# Side-chain recognition between an antibody Fv and a DUF4406 protein

The target was a DUF4406 domain-containing protein.

Target sequence: MKKAMLSQPMAGKTDEEIVATREKAIKVLEEKGYEVVNTLFTDEWYSTDAMKERGVVQIPLCFLAKSLENMSLCHAAYFCKGWENARGCKIEHDAAVAYGLDIIYEEA

Starting Fv, with heavy and light chains each numbered sequentially: VH: QVQLVQSGAEVKKPGSSVKVSCKASGYTFTDYYISWVRQAPGQGLEWIGGIDPYDGYTNYNAKFQGRVTITVDKSTTTAYMELSSLRSEDTAVYFCARVEGDYGFIIGIVWGQGTTVTVSS VL: DIQMTQSPSSLSASVGDRVTITCKASQSIKERLAWYQQKPGKAPKFLIYAGIPDKSGVPDRFSGSGSGTDFTLTISSLQPEDFATYFCQQLRKSPFTFGQGTKLEIK

This is the structural model for those sequences.
Amino acid sequence: MKKAMLSQPMAGKTDEEIVATREKAIKVLEEKGYEVVNTLFTDEWYSTDAMKERGVVQIPLCFLAKSLENMSLCHAAYFCKGWENARGCKIEHDAAVAYGLDIIYEEA
Amino acid sequence: QVQLVQSGAEVKKPGSSVKVSCKASGYTFTDYYISWVRQAPGQGLEWIGGIDPYDGYTNYNAKFQGRVTITVDKSTTTAYMELSSLRSEDTAVYFCARVEGDYGFIIGIVWGQGTTVTVSS
Amino acid sequence: DIQMTQSPSSLSASVGDRVTITCKASQSIKERLAWYQQKPGKAPKFLIYAGIPDKSGVPDRFSGSGSGTDFTLTISSLQPEDFATYFCQQLRKSPFTFGQGTKLEIK
Repeated sequence: MKKAMLSQPMAGKTDEEIVATREKAIKVLEEKGYEVVNTLFTDEWYSTDAMKERGVVQIPLCFLAKSLENMSLCHAAYFCKGWENARGCKIEHDAAVAYGLDIIYEEA
Repeated sequence: QVQLVQSGAEVKKPGSSVKVSCKASGYTFTDYYISWVRQAPGQGLEWIGGIDPYDGYTNYNAKFQGRVTITVDKSTTTAYMELSSLRSEDTAVYFCARVEGDYGFIIGIVWGQGTTVTVSS
Repeated sequence: DIQMTQSPSSLSASVGDRVTITCKASQSIKERLAWYQQKPGKAPKFLIYAGIPDKSGVPDRFSGSGSGTDFTLTISSLQPEDFATYFCQQLRKSPFTFGQGTKLEIK
């Protein structure tokens, strides 16, 4: 089964809004035949304190690194509306284009 | 360089409306969330709401819902905050801010210079 | 609404002092707390979110810590330009409420 990653903006959004957007995108991707690689990094290993304790200096860059590692498992990347509002999403988009992933955009 | 330039000071009567503008330059306007915050004289800060200029999605502090409207004009790269049914307690400095996010983190904010709105009879 | 309570309300300190300002949330906000510096007549200046300094550069003497309900802003060696009012803001739940502020004055 082909795999896809999800790129979504989070600024100005509540946890509930982020989860709802994610669930909608997962449904679309599963209907298209993709297995979605989890891109929410909520476990304790990615808490700010845990990252600082293991010497992470550039914490958002650490999230980007994990996201790109997950992208390497994927055939496609799905970009939610407003992805242009987030630095990480823009970098993920550039990587997906440069490395030839199938690009799927959330429809209007 | 990134700049947010707000409209000038306003003196208003109770019951009227004010519309504050926030002209953005030096970046791609639709790429960044715009937040609005106010500060009454000698008081703390209060979040009013914000807008995603890409699709017009707004989020408001419920305290102001029904009285505030936040909009954008993409062609002039300008955000607006309109507050209606003004009261004396709405006297404040109003700030717009461009918010840059990354993986749910705020990583930078660029502020407008502020707009003083005075509501008096 | 989540109430944000800062302590102390005001503080007098000397250049070179270590200063600690606290912010307490009425319910857990996880790590979603921002710190701002504001000087009279100016817009707030964003310092730190979730313990991470602004990408444009905030002096190394500023650090933020805490999660859940209890948060601390520390200035390790106070400089003349640090005399200002400091605000915290929670960004977990709308409305995104601020603390009442802590005024840091020269002793």

All structures and binding outcomes described here were predicted by computation, and none was measured.

## Heavy CDR3 and the target's helices

The first round changed heavy isoleucine 107, which rested against target Arg87, to arginine. This variant was predicted to bind more loosely than the starting design, which remained the baseline. It could not be placed on the target with confidence, although repulsion between the two arginines was a plausible cause.

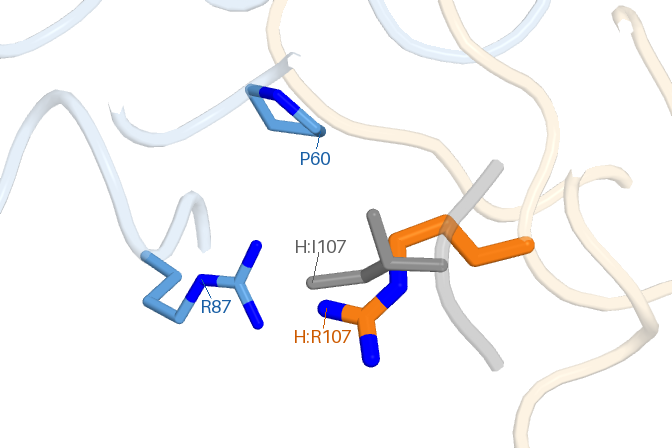
Heavy isoleucine 107 to arginine beside target Pro60 and Arg87, with the old side chain in gray, the new one in orange and target residues in blue. Here and below, any dashes link polar atoms that lie close in one sampled model; the description keeps to bonds found in a majority of the models.

The second round combined heavy tyrosine 32 to tryptophan with heavy tyrosine 103 to phenylalanine. The backbone of heavy Tyr32 had hydrogen-bonded to target Asn85, while heavy Tyr103 lay among target Phe63, Leu64, Ser67 and Gly88 and hydrogen-bonded to Glu92. Under these substitutions, predicted binding was worse, and neither was kept. No reliable complex emerged; the missing hydroxyl, the bulkier tryptophan or both could have been responsible.

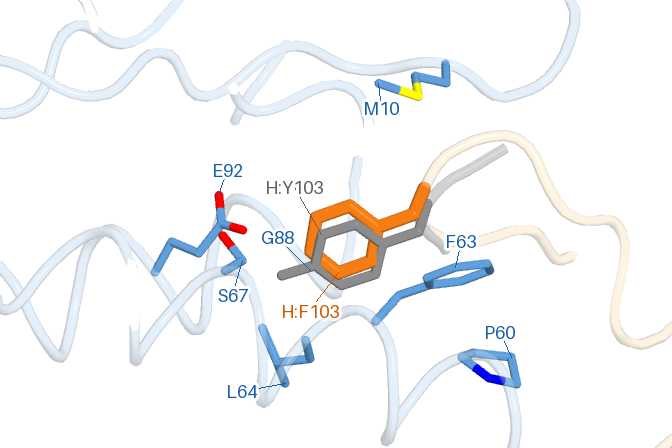
Heavy tyrosine 103 to phenylalanine among target Phe63, Leu64, Ser67, Gly88 and Glu92.

The third round took heavy isoleucine 107, still against target Arg87, to glutamate. The variant's computed affinity rose above that of the baseline, which it replaced. The glutamate formed a salt bridge with target Arg87 and touched Pro60. Since glutamate ranked above isoleucine and arginine below it, charge complementarity seemed to govern this position.

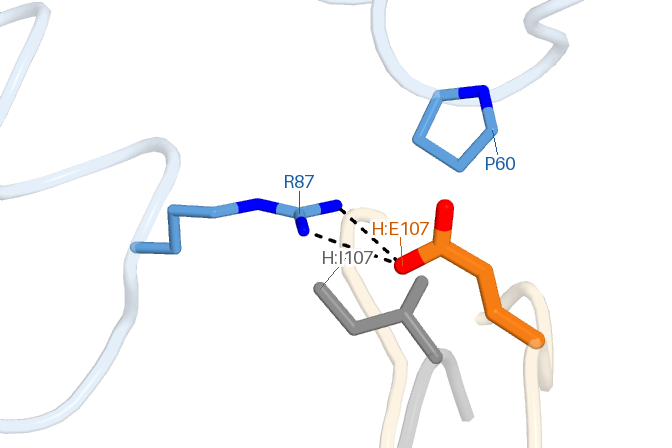
Heavy isoleucine 107 to glutamate beside target Pro60 and Arg87.

Next, heavy phenylalanine 105, which lay on target Ile59 and Pro60, became tyrosine. The variant showed essentially unchanged predicted binding and was set aside. The new ring met target Ile59 and Phe63, apparently exchanging one nonpolar contact for another without profiting from its hydroxyl.

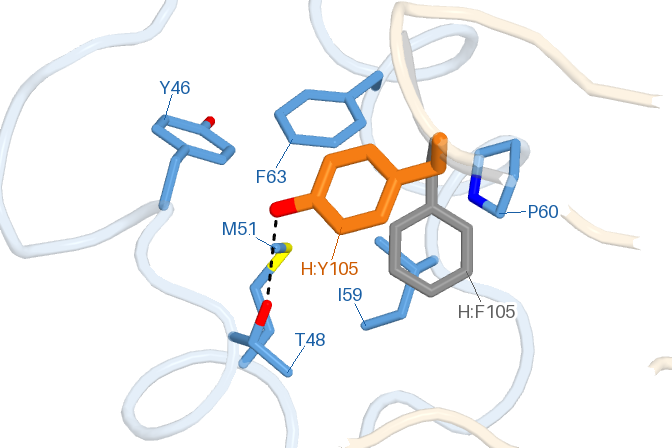
Heavy phenylalanine 105 to tyrosine near target Ile59, Pro60 and Phe63.

The fifth round changed heavy tyrosine 103 to methionine. In the baseline, the ring contacted target Pro60, Phe63, Leu64 and Gly88, with a hydrogen bond to Glu92. Introducing methionine sharply decreased the predicted affinity, so tyrosine stayed. No dependable structure was obtained, but a flexible thioether could presumably replace neither the broad aromatic face nor the hydroxyl, which the earlier phenylalanine had also lacked.

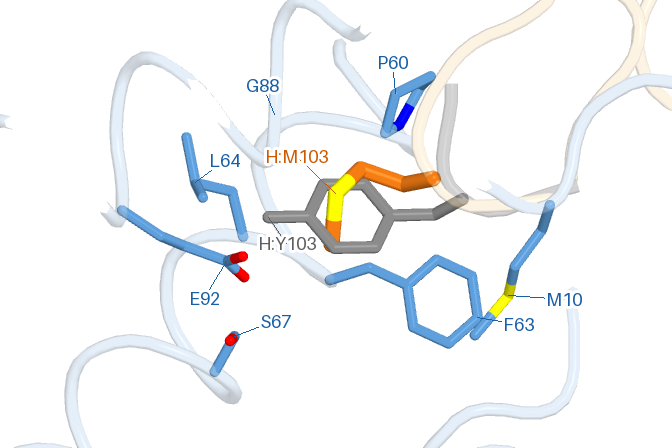
Heavy tyrosine 103 to methionine among target Pro60, Phe63, Leu64, Gly88 and Glu92.

## The light-chain loops and accompanying heavy-chain sites

The sixth round paired heavy aspartate 31 to glutamate with light serine 94 to arginine. The aspartate had a salt bridge to target Lys90 and a backbone hydrogen bond to Asn85; the serine only grazed target Thr14. The prediction was that the pair strengthened binding, and both entered the baseline. Heavy Glu31 kept the salt bridge, while light Arg94 lay along target Thr14, paired with Glu17 and hydrogen-bonded to the Gly12 backbone. Arginine's reach offered an explanation, though this round did not separate the two contributions.

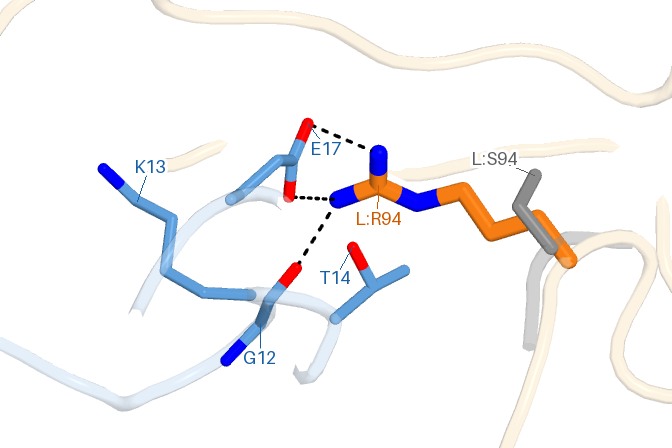
Light serine 94 to arginine beside target Gly12, Lys13, Thr14 and Glu17.

Light glycine 51 to arginine came next, together with light isoleucine 52 to leucine. The glycine had brushed target Lys52, and the isoleucine had leaned on target Lys52 and Ile59. The modelled Fv bound more loosely, and the baseline stood. Light Arg51 gained a salt bridge to target Asp49, and the leucine added target Thr48 to the old contacts, but light Glu31 lost its hydrogen bond to the Thr48 backbone and heavy Phe105 slipped off that residue. Disturbing these neighbors may have outweighed the gains.

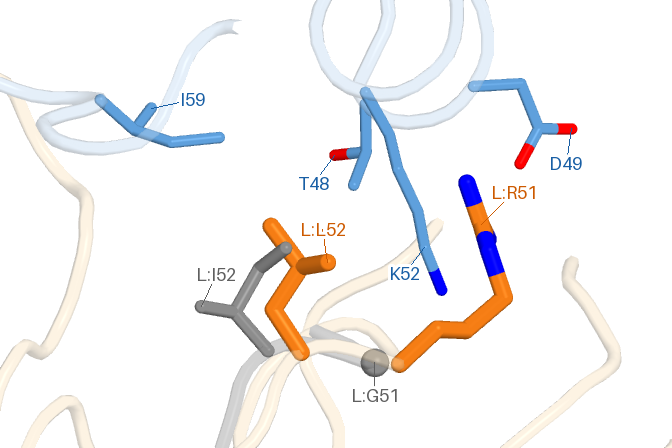
Light glycine 51 to arginine and light isoleucine 52 to leucine near target Thr48, Asp49, Lys52 and Ile59.

The eighth round changed light arginine 92, salt-bridged to target Asp15, to tyrosine. Under this substitution, predicted binding was about the same, and arginine was retained. Tyrosine scarcely reached Asp15. The bridge was perhaps dispensable because light Lys30 and light Arg32 also engaged that carboxylate.

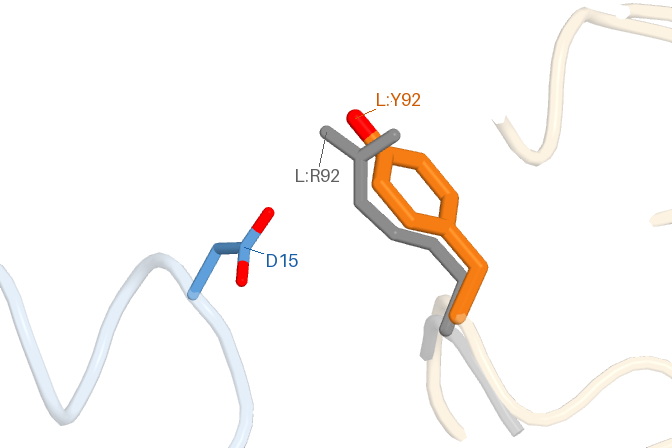
Light arginine 92 to tyrosine beside target Asp15.

The ninth round joined heavy phenylalanine 105 to methionine with light arginine 32 to tyrosine. The phenylalanine had covered target Thr48, Ile59 and Pro60, and the arginine had paired with target Asp15. The variant's expected affinity stayed roughly level with the baseline, and it was not adopted. Methionine covered the same patch, and tyrosine hydrogen-bonded to Asp15, although light Arg92 lost its own bridge there. Both sites appeared tolerant, unless opposing effects had cancelled.

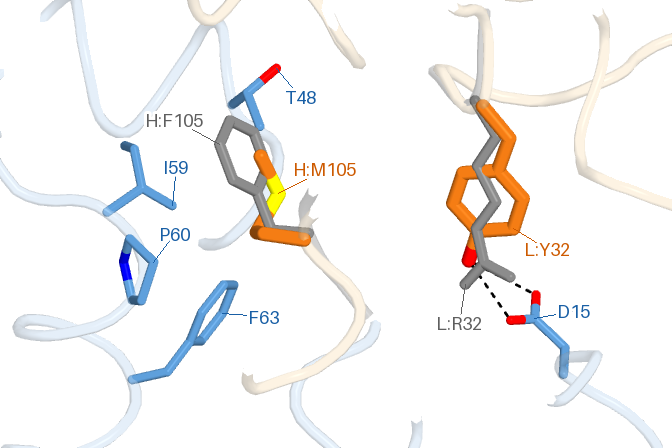
Heavy phenylalanine 105 to methionine and light arginine 32 to tyrosine, with target Asp15, Thr48, Ile59 and Pro60.

## The target's loops around Gly12 and Asn85

In the tenth round, heavy aspartate 52, in marginal contact with target Asn85, became isoleucine. The variant showed better predicted binding and became the baseline. Isoleucine settled against target Gly12 and Lys13. A carboxylate without a good partner is costly to withdraw from water, so a nonpolar side chain that fitted this loop probably suited the site better.

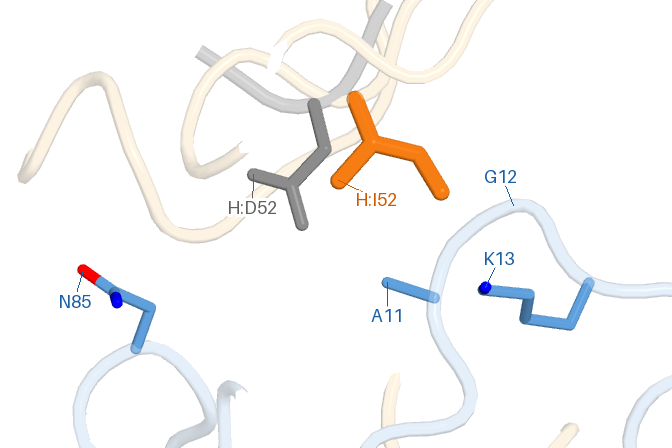
Heavy aspartate 52 to isoleucine near target Ala11, Gly12, Lys13 and Asn85.

Heavy tyrosine 54, which sat against target Gly82 and Asn85, was then changed to arginine. Introducing arginine decreased the computed affinity, and the substitution was dropped. It touched target Glu84 and hydrogen-bonded to Asn85, but amid other rearrangements heavy Thr30 lost its hydrogen bond to Asn85 and heavy Ile52 left target Gly12. The ring may have supported neighboring contacts in a way the flexible arginine could not.

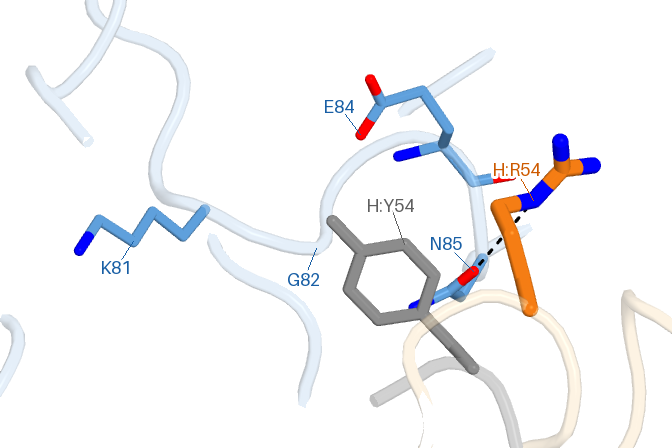
Heavy tyrosine 54 to arginine beside target Lys81, Gly82, Glu84 and Asn85.

The twelfth round changed light arginine 94, which engaged the target's Gly12 backbone, Thr14 and Glu17, to leucine. The calculation suggested that this weakened binding, so arginine remained. Leucine kept only the Thr14 contact, and heavy Ile52 came away from target Gly12 and Lys13. Nonpolar bulk seemed a poor replacement for the guanidinium group's charge and hydrogen bonding.

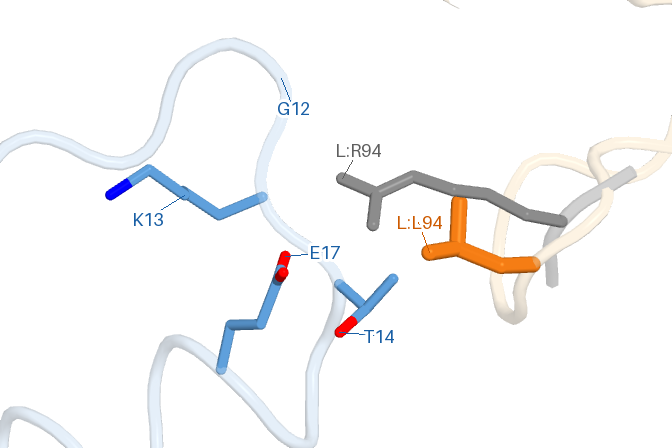
Light arginine 94 to leucine beside target Gly12, Lys13, Thr14 and Glu17.

The thirteenth round combined heavy tyrosine 57 to aspartate with heavy glycine 108 to serine. The tyrosine had hydrogen-bonded to target Glu17, whereas the glycine had no persistent target contact. This Fv was predicted to bind more tightly, and both substitutions were carried forward. Heavy Asp57 formed a salt bridge with target Lys13, while heavy Ser108 found no lasting partner on the target. The charge pair was the more visible explanation, but an indirect effect of serine on loop shape could not be excluded.

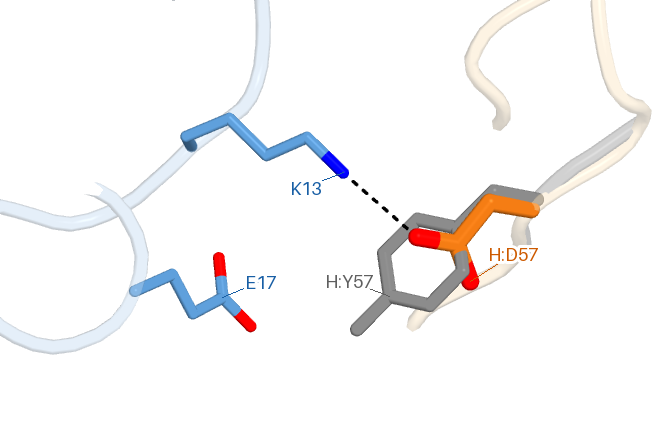
Heavy tyrosine 57 to aspartate near target Lys13 and Glu17.

Heavy tyrosine 54 to leucine was next tried with light arginine 94 to lysine. The ring had contacted target Gly82 and Asn85, and the arginine target Gly12, Thr14 and Glu17. Under these substitutions, modelled binding was worse, and the baseline held. Leucine lay against target Glu84 and Asn85; lysine preserved the Glu17 salt bridge but not the hydrogen bond to the Gly12 backbone. Heavy Thr30 again lost its bond to target Asn85. Either substitution could have carried the cost.

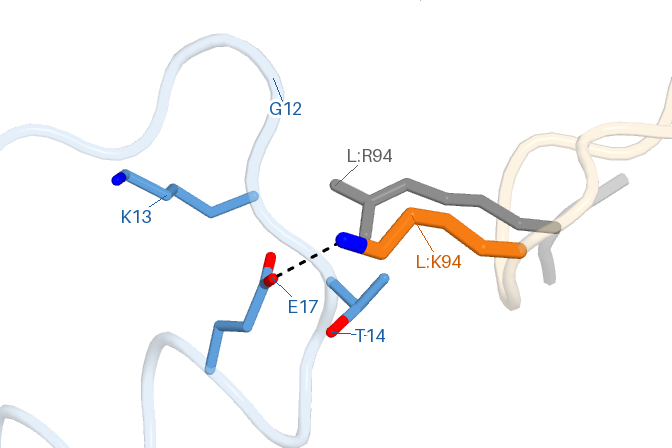
Light arginine 94 to lysine beside target Gly12, Lys13, Thr14 and Glu17.

## The target's helix at Arg87 and Lys90

The fifteenth round changed heavy glutamate 31 to aspartate and heavy aspartate 102 to tyrosine. Heavy Glu31 had touched target Asn85 and paired with Lys90. Heavy Asp102 had touched target Pro60, paired with Arg87 and hydrogen-bonded to the Gly88 backbone. The variant's predicted affinity sank far below the baseline, and it was discarded. Heavy Asp31 kept its salt bridge, but heavy Tyr102 turned to target Pro60, Phe63, Leu64 and Glu92, while heavy Tyr103 lost target Pro60, Leu64 and Gly88. The broken Arg87 bridge and competition between the rings were likely causes, although neither substitution was tested alone.

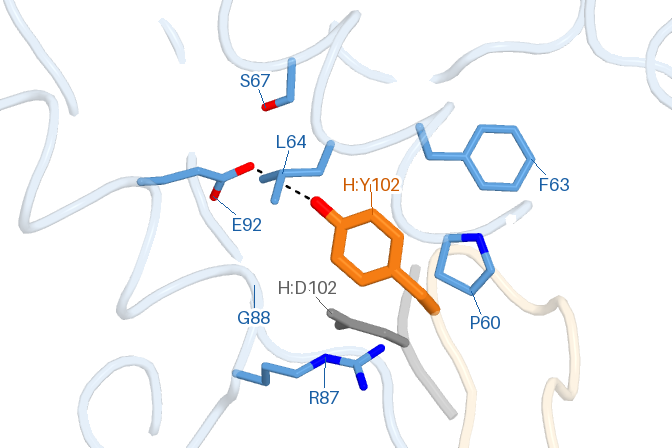
Heavy aspartate 102 to tyrosine among target Pro60, Phe63, Leu64, Arg87, Gly88 and Glu92.

## The interface as a whole

The best design came from the thirteenth round and was predicted to bind far better than the start. It carried heavy Glu31, Ile52, Asp57, Glu107 and Ser108, together with light Arg94.

Final Fv: VH: QVQLVQSGAEVKKPGSSVKVSCKASGYTFTEYYISWVRQAPGQGLEWIGGIIPYDGDTNYNAKFQGRVTITVDKSTTTAYMELSSLRSEDTAVYFCARVEGDYGFIESIVWGQGTTVTVSS VL: DIQMTQSPSSLSASVGDRVTITCKASQSIKERLAWYQQKPGKAPKFLIYAGIPDKSGVPDRFSGSGSGTDFTLTISSLQPEDFATYFCQQLRKRPFTFGQGTKLEIK

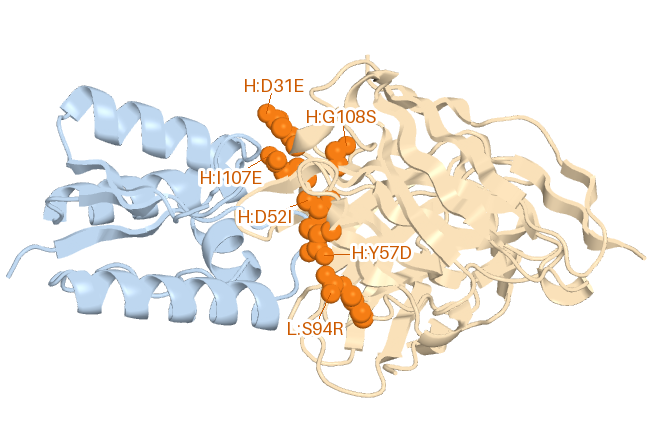
The whole final complex, with the target in pale blue, the binder in pale orange and side chains that differ from the start as orange spheres.

The predictions favored an aromatic anchor surrounded by matched charges. Heavy 103 called for tyrosine, its ring against target Phe63 and Leu64 and its hydroxyl at Glu92, with acidic side chains at heavy 102 and 107 facing target Arg87. Along target Gly12 to Glu17, they favored nonpolar isoleucine at heavy 52 and arginine at light 94. Aspartate at heavy 57 opposite target Lys13, glutamate at heavy 31 opposite target Lys90 and serine at heavy 108 were supported only in paired substitutions. Tyrosine remained the preferred residue at heavy 54.

Heavy 105 accepted other large, mostly nonpolar side chains, and light 32 and 92 appeared to tolerate tyrosine beside target Asp15. The predictions disfavored positive charge at heavy 107, loss of the heavy Tyr103 ring and leucine at light 94, as well as the paired changes that put a second ring at heavy 102 or enlarged light Gly51. A new salt bridge or hydrogen bond was not enough in itself, and had to be weighed against the neighboring contacts it displaced.